Interviewer: The target is glycine/betaine/sarcosine/D-proline family reductase selenoprotein B, from Bacillota: MRVLLFFDQTQAGAGGKERPNVELAVEKGGIGSYHMFEKYIKQEGGLVLATMYCGNGYFFDHEEEVKRKVAGLATKLKADIVLCGPCFDYPDYSRMSAILAQYIEENTDTKAVAMFSKENEEVIKQYKYSVRIIKMPRKGGTGLNESLENMSKVLKAVVEDQPKSSYESFIY

The starting nanobody, numbered sequentially along its chain, is: QVQLQESGGGLVQAGGSLRLSCAASGSLLDDDWTTWYRQAPGKQREWVATMIGRDIPMYASSVEGRFTLSRDNAKNTVYLQMNSLKPEDTAVYYCNLKQAGDSYWGQGTQVTVSS

A model of the two together, with the target as the first chain:
């Protein structure tokens, strides 16, 4: 399966929360936090084509541009799925991830999912009926590696159009 | 080992044009990514544009509509055509090539846009 990653500036390694206005950029393959879950993606036969990222502040100031460019690249690269996340306790990042995944699902043939932790309760409540949101533990909790492995199984299941029952325990 | 040579920088008035070149010492391959970055004094390096493979360009918002990438495989060169230049485009421009899991950088070329 052909995967496109979407990160905020922190997961891309492009800055911390003090750099919310990092402009949209693209890098070949996986970058930043991808090294934490690379093995799980590869175990499910995934290839990360590219990583797109921007600052969370940049996204909300330039939302239509980011949506258009991410959806456009996913289509041009023939990505099977876009992963928006993983995101810990960071409401701006979780909201960006949910909005972007929703847009891609509504406006392209490419699948899209979000992944963020339980602390993002308002975003989960608002988006879980329109976006597949992959579970991960609270910040400082246990089971992160299991959640990343489960995420990779969800990606494959969604790309293969498996019944929702095959992965529903891994999403909110 | 691939060597990259940037050229085409210089001093230009606002509203003017320049064409930067990034010449590779070896063949450009179909799955290569070539990227232009720029860095102004006292600022972090920023992404400008990427040619994905042979024919998929992407641009930073700040340059879209003004800058155009092209690739000449016979010359193993990627070009950045910069039109409608602004003083804020003043920076050292760097070319990067990602080929076969390796990353190569040029030395940079100075672009200075005067008002």
């Amino acid at each position: 399966m052909r995967v496109l990653l979407f990160f905020d500036q922190t997961q891309a390694g492009a800055g911390g929360k003090e750099r919310p206005n990092v402009e949209l950029a693209v890098e070949k393959g996986g970058i930043g936090s991808y090294h934490m879950f690379e093995k799980y993606i590869k175990q499910e036969g995934g290839l990360v084509l590219a990583t797109m990222y921007c600052g969370n502040g940049y996204f909300f100031d330039h939302e239509e541009e980011v949506k258009r460019k991410v959806a456009g690249l996913a289509t041009k690269l023939k990505a099977d799925i876009v992963l928006c996340g993983p995101c810990f306790d960071y409401p701006d990042y979780s909201r960006m991830s949910a909005i972007l995944a929703q847009y891609i699902e509504e406006n392209t043939d490419t699948k899209a999912v979000a992944m963020f932790s339980k602390e993002n309760e308002e975003v989960i409540k608002q988006y879980k009926y329109s976006v597949r949101i992959i579970k991960m533990p609270r910040k400082g909790g246990t089971g992160l590696n299991e959640s990343l492995e489960n995420m990779s199984k969800v990606l494959k299941a969604v790309v293969e159009d498996q019944p929702k029952s095959s992965y529903e325990s891994f999403i909110y | 080992q691939v060597q990259l040579q940037e050229s085409g920088g210089g001093l230009v008035q606002a509203g003017g044009s320049l064409r930067l070149s990034c010449a590779a010492s070896g063949s450009l391959l179909d799955d290569d990514w070539t990227t232009w970055y720029r860095q102004a004094p006292g600022k972090q390096r920023e992404w400008v544009a990427t040619m994905i493979g042979r024919d998929i360009p992407m641009y930073a918002s700040s340059v879209e509509g003004r800058f155009t990438l092209s690739r000449d495989n016979a010359k193993n060169t990627v070009y950045l055509q910069m039109n409608s230049l602004k003083p804020e485009d003043t920076a050292v421009y760097y070319c990067n090539l990602k080929q076969a899991g390796d990353s190569y950088w040029g030395q940079g070329t100075q672009v200075t846009v005067s008002s």

Designer: All structures and binding effects here are computed estimates, and none has been tested by experiment.

Interviewer: The first step makes D31H and I56P in the binder. D31's backbone hydrogen-bonds to target K28, and I56 rests against target K76. What happens?

Designer: Predicted affinity decreases sharply, so the starting design remains the running best. The variant has no reliable placement on the target. Proline may distort the CDR2 loop, but either mutation could be responsible.

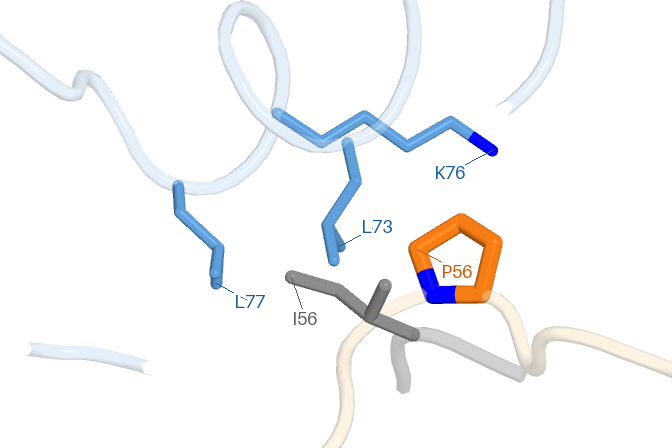
I56P laid onto the earlier pose, with the old side chain gray, the new one orange and target L73, K76 and L77 blue. Dashes in these pictures mark polar contacts in a single prediction; the text goes by what most predictions agree on, which may be fewer bonds.

Interviewer: What about T34V in CDR1 with R54P in CDR2? Neither original residue keeps steady contact with the target.

Designer: The pair is predicted to bind better and becomes the running best. The new residues make no steady contact either. They may favor a useful loop shape, though their effects can't be separated.

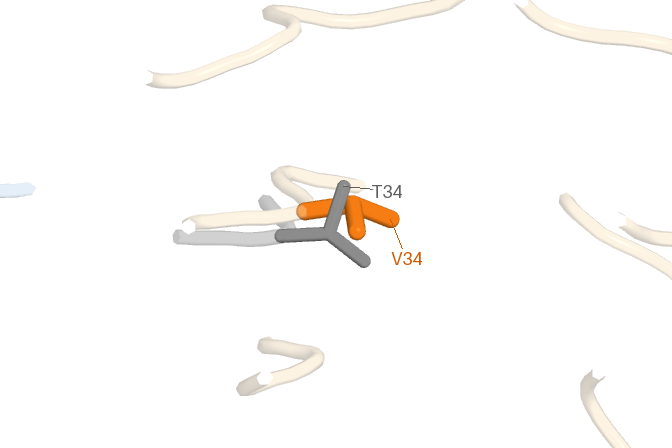
T34V, with no target residue close enough to draw.

Interviewer: Next come W33N and Y59E. W33 lies against target V26, E27, K28 and A50, while Y59's backbone hydrogen-bonds to target K69.

Designer: That is a large predicted loss, and no dependable binding arrangement emerges. Removing tryptophan's broad ring from the target's strands is a plausible cause, but the added negative charge could also matter.

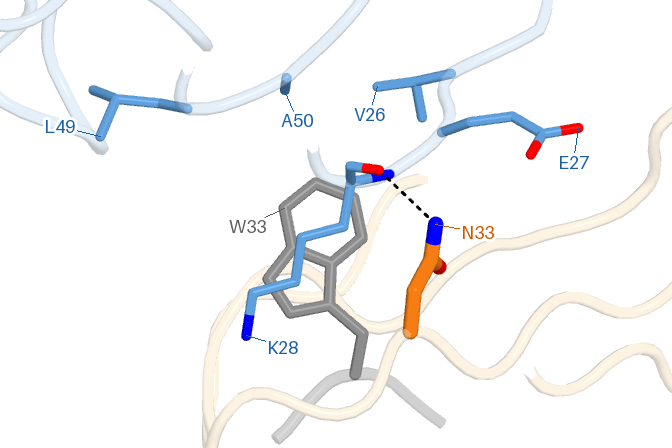
W33N beside target V26, E27, K28, L49 and A50.

Interviewer: And D31F alone, at the position whose backbone bonds to target K28?

Designer: Predicted binding is weaker. The backbone bond survives, but binder K98 loses its salt bridge to target E27. Aspartate may help organize the charged groups nearby.

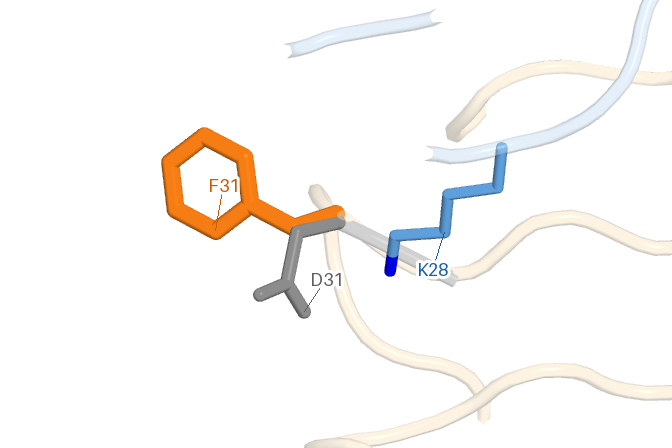
D31F beside target K28.

Interviewer: M58V shortens a CDR2 side chain that touches target V26 and L73. How does it fare?

Designer: Predicted affinity is about the same, so methionine stays. Valine reaches only V26, and the binder's Y59 backbone bond and K98 salt bridge disappear. New contacts may compensate: binder I52 meets target L77, and binder S61 hydrogen-bonds to target Y58 and E65.

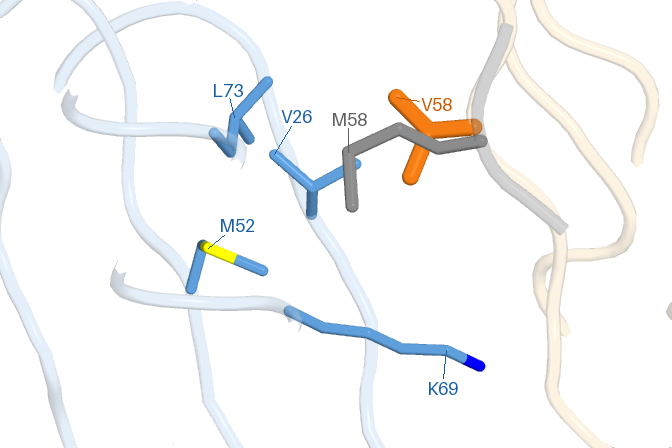
M58V among target V26, M52, K69 and L73.

Interviewer: Binder I52, also in CDR2, only grazes target L73 and L77. What does I52P do?

Designer: It is predicted to destabilize the complex severely, leaving no trustworthy pose. Proline restricts the backbone and removes an amide hydrogen, which may upset this part of the loop.

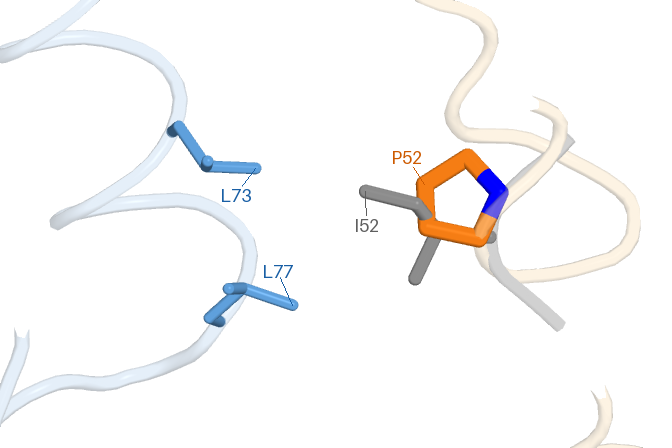
I52P laid onto the earlier pose, near target L73 and L77.

Interviewer: Back to D31 and its backbone bond with target K28. What about D31A?

Designer: It is predicted to bind worse. Again the backbone bond holds while binder K98's salt bridge to target E27 goes. Small and bulky replacements behave alike, suggesting that the cost lies in losing aspartate.

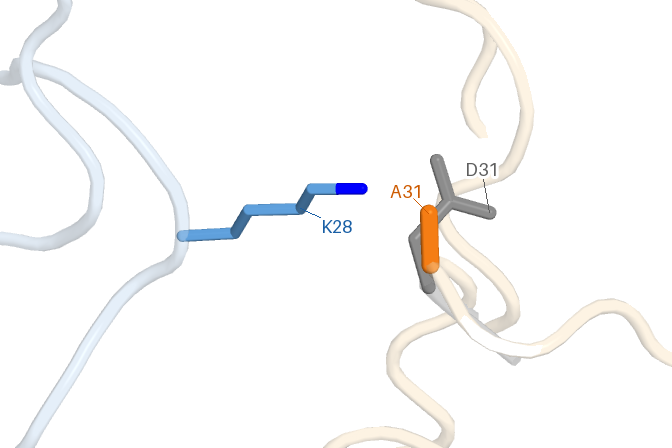
D31A beside target K28.

Interviewer: Y59F removes a hydroxyl from the binder residue whose backbone bonds to target K69. Does that matter?

Designer: Predicted binding is essentially unchanged, and the running best keeps tyrosine. Phenylalanine makes the same backbone bond, so the hydroxyl seems dispensable.

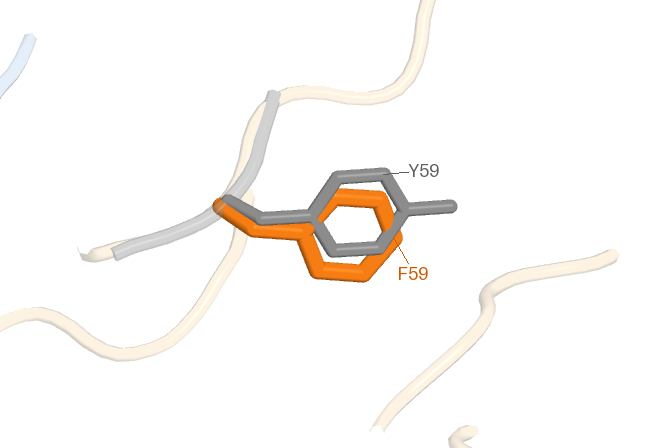
Y59F, with no target residue near enough to show.

Interviewer: I52F puts a ring where isoleucine brushes target L73 and L77. What is the result?

Designer: Predicted affinity decreases greatly. Yet the ring contacts target V26, L73 and L77, and binder M58 gains target M52 and K69. Those contacts don't explain the loss, though the extra bulk might strain the loop.

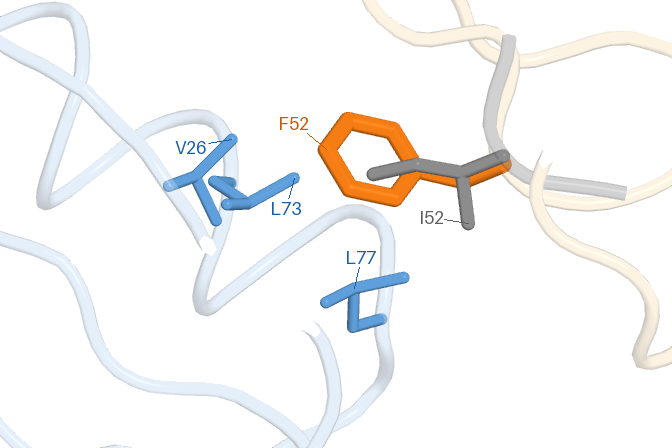
I52F with target V26, L73 and L77.

Interviewer: The next step is T50I in CDR2, where threonine only just reaches target V26.

Designer: This gives a predicted gain and a new running best. Isoleucine sits against V26, and a nonpolar side chain probably suits that valine better than a hydroxyl does. Binder W47 gains a hydrogen bond to V26's backbone, while binder W33 and I52 settle against target L77 and L73, respectively. In exchange, binder W33, W47 and M58 lose their respective packing with target V26, L24 and L73.

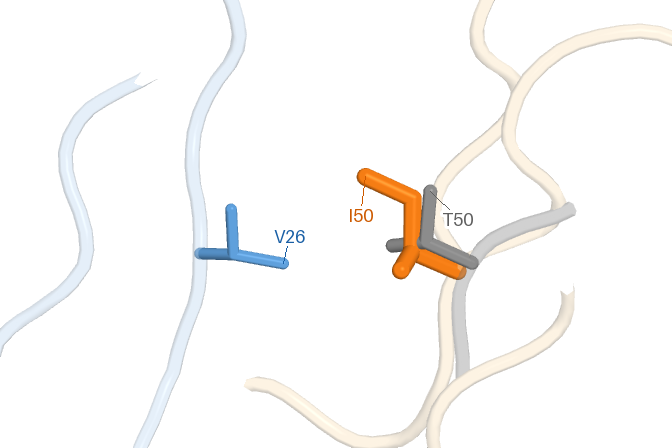
T50I beside target V26.

Interviewer: How about I56T, at the residue leaning on target K76?

Designer: Predicted affinity holds roughly level, so isoleucine stays. Threonine still lies against K76, so this contact apparently tolerates some polarity.

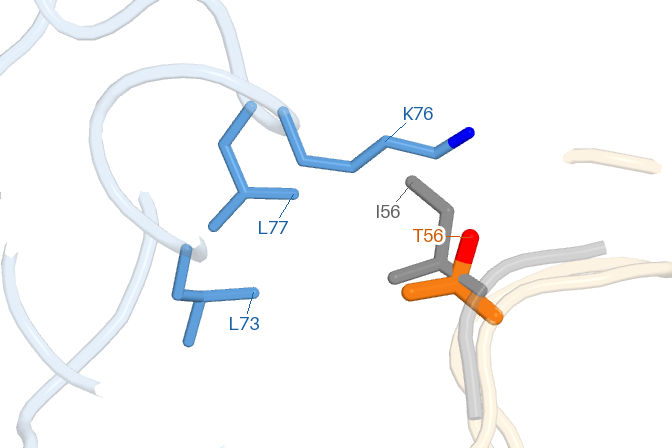
I56T near target L73, K76 and L77.

Interviewer: In the running best, M58 now touches target L24, V26 and M52. What does M58F do?

Designer: It is predicted to stabilize the complex and is carried forward. The ring keeps those partners and adds target K69 and L73, probably filling a largely nonpolar space between strands and helix. Binder S61 also gains hydrogen bonds to target Y58 and E65, and binder E46 no longer sits close to the like charge of target E23.

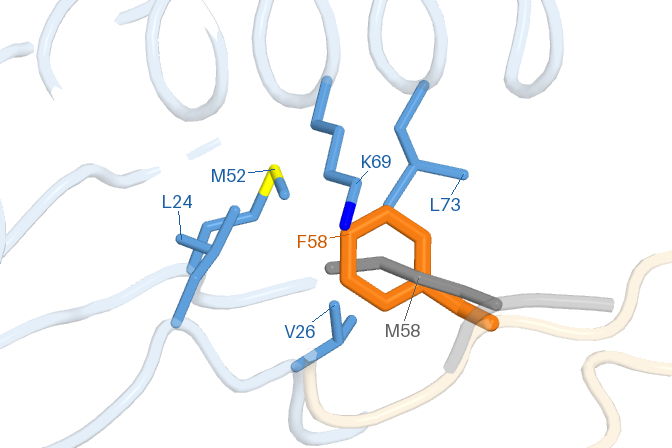
M58F among target L24, V26, M52, K69 and L73.

Interviewer: And I56S, again replacing the isoleucine against target K76?

Designer: Predicted binding is far weaker. Serine scarcely reaches K76, and binder Y37, Q44 and W47 lose their hydrogen bonds to target E27, R19 and V26, with W47 switching to target L24. Serine may be too small to support this edge, letting the binder shift.

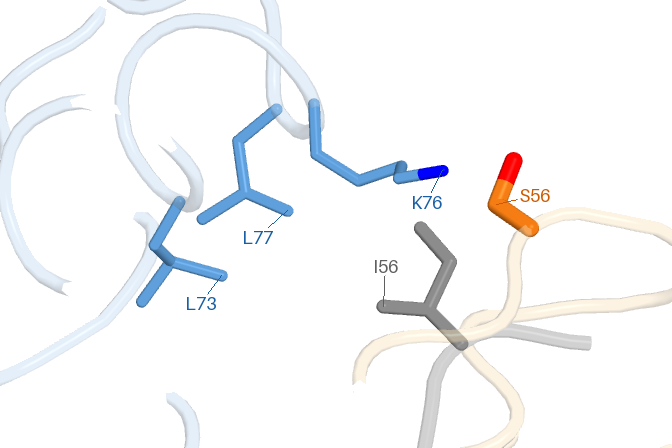
I56S near target L73, K76 and L77.

Interviewer: Now D31E with F58A. D31 currently has both a backbone bond and a salt bridge to target K28, and F58 touches target L24, V26, M52, K69 and L73.

Designer: The pair is predicted to bind much worse. Glutamate keeps only the backbone bond, alanine makes no lasting contact, and binder S61 loses its bond to target E65. Emptying the ring's space looks costly, but this step can't apportion the loss.

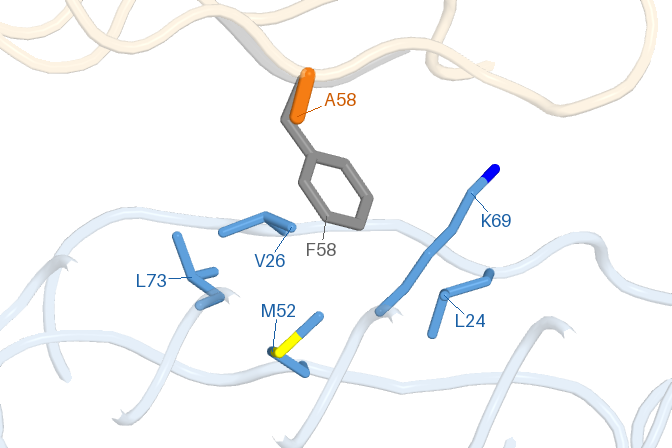
F58A among target L24, V26, M52, K69 and L73.

Interviewer: F58Y adds a hydroxyl to the binder ring that touches those same target residues. What follows?

Designer: A large predicted loss. The tyrosine hydrogen-bonds to the backbone of target K69 and lies against K69, L73 and K76 on the helix, leaving L24, V26 and M52. Binder D31's salt bridge and Y37's hydrogen bond also vanish. The hydroxyl's need for a polar partner may draw the ring out of its nonpolar seat.

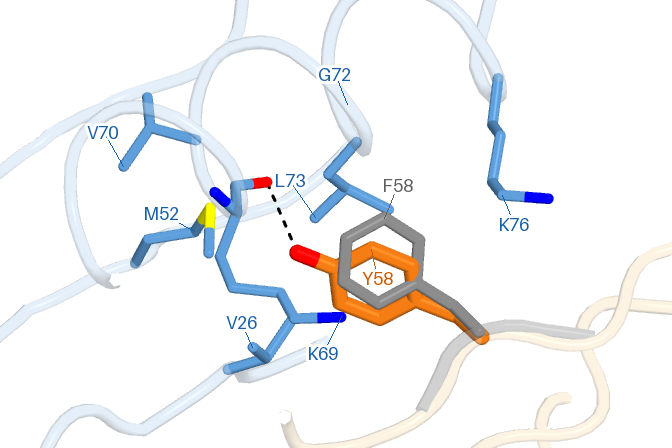
F58Y with the old binder laid onto the new pose, near target V26, M52, K69, L73 and K76.

Interviewer: What about I56V, which trims a carbon from the side chain against target K76?

Designer: Predicted affinity decreases. Valine touches target K76 and L77, but binder W33 loses L77, and binder S61 loses its bonds to target Y58 and E65. Those shifts may account for it, though why similarly sized threonine is tolerated remains unclear.

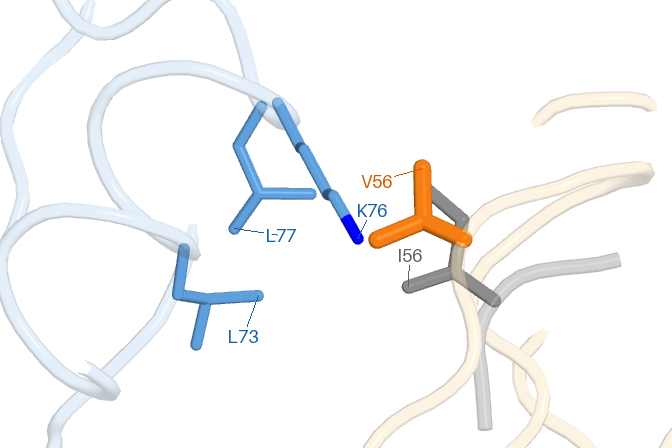
I56V near target L73, K76 and L77.

Interviewer: Which design comes out best overall?

Designer: The one carrying T34V, T50I, R54P and M58F, which is predicted to bind far better than the start: QVQLQESGGGLVQAGGSLRLSCAASGSLLDDDWVTWYRQAPGKQREWVAIMIGPDIPFYASSVEGRFTLSRDNAKNTVYLQMNSLKPEDTAVYYCNLKQAGDSYWGQGTQVTVSS

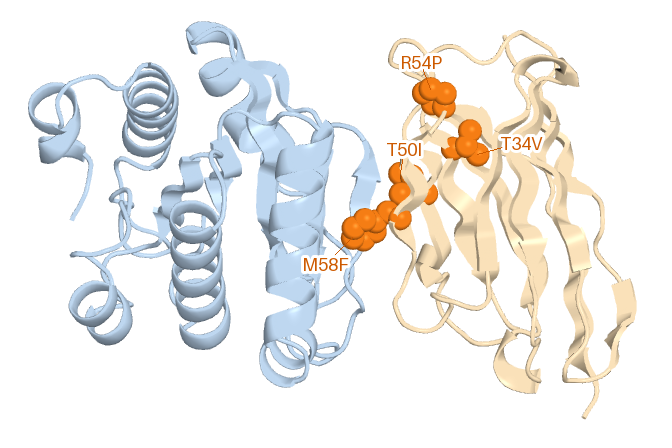
The final complex, with the target pale blue, the binder pale orange and side chains that differ from the start as orange spheres.

Interviewer: So what does this target want from a binder?

Designer: The predictions favor well-fitted nonpolar side chains over target V26 and the neighboring helix: isoleucine at binder position 50 and phenylalanine at 58, with isoleucines retained at 52 and 56. They also favor aspartate at 31, facing target K28, and the V34 and P54 pair, which appears to act indirectly.

Binder W33 and W47 cover the target's strands, while framework residues Y37, Q44, S61, S62 and E64 supply polar contacts, though none of these is mutated on its own. Binder position 59 bonds through its backbone and accepts tyrosine or phenylalanine.

The predictions argue against proline or phenylalanine at 52, serine or valine at 56, tyrosine at 58, and alanine or phenylalanine at 31. Extra contacts alone don't ensure a predicted gain: phenylalanine adds them at both 52 and 58, yet is favored only at 58.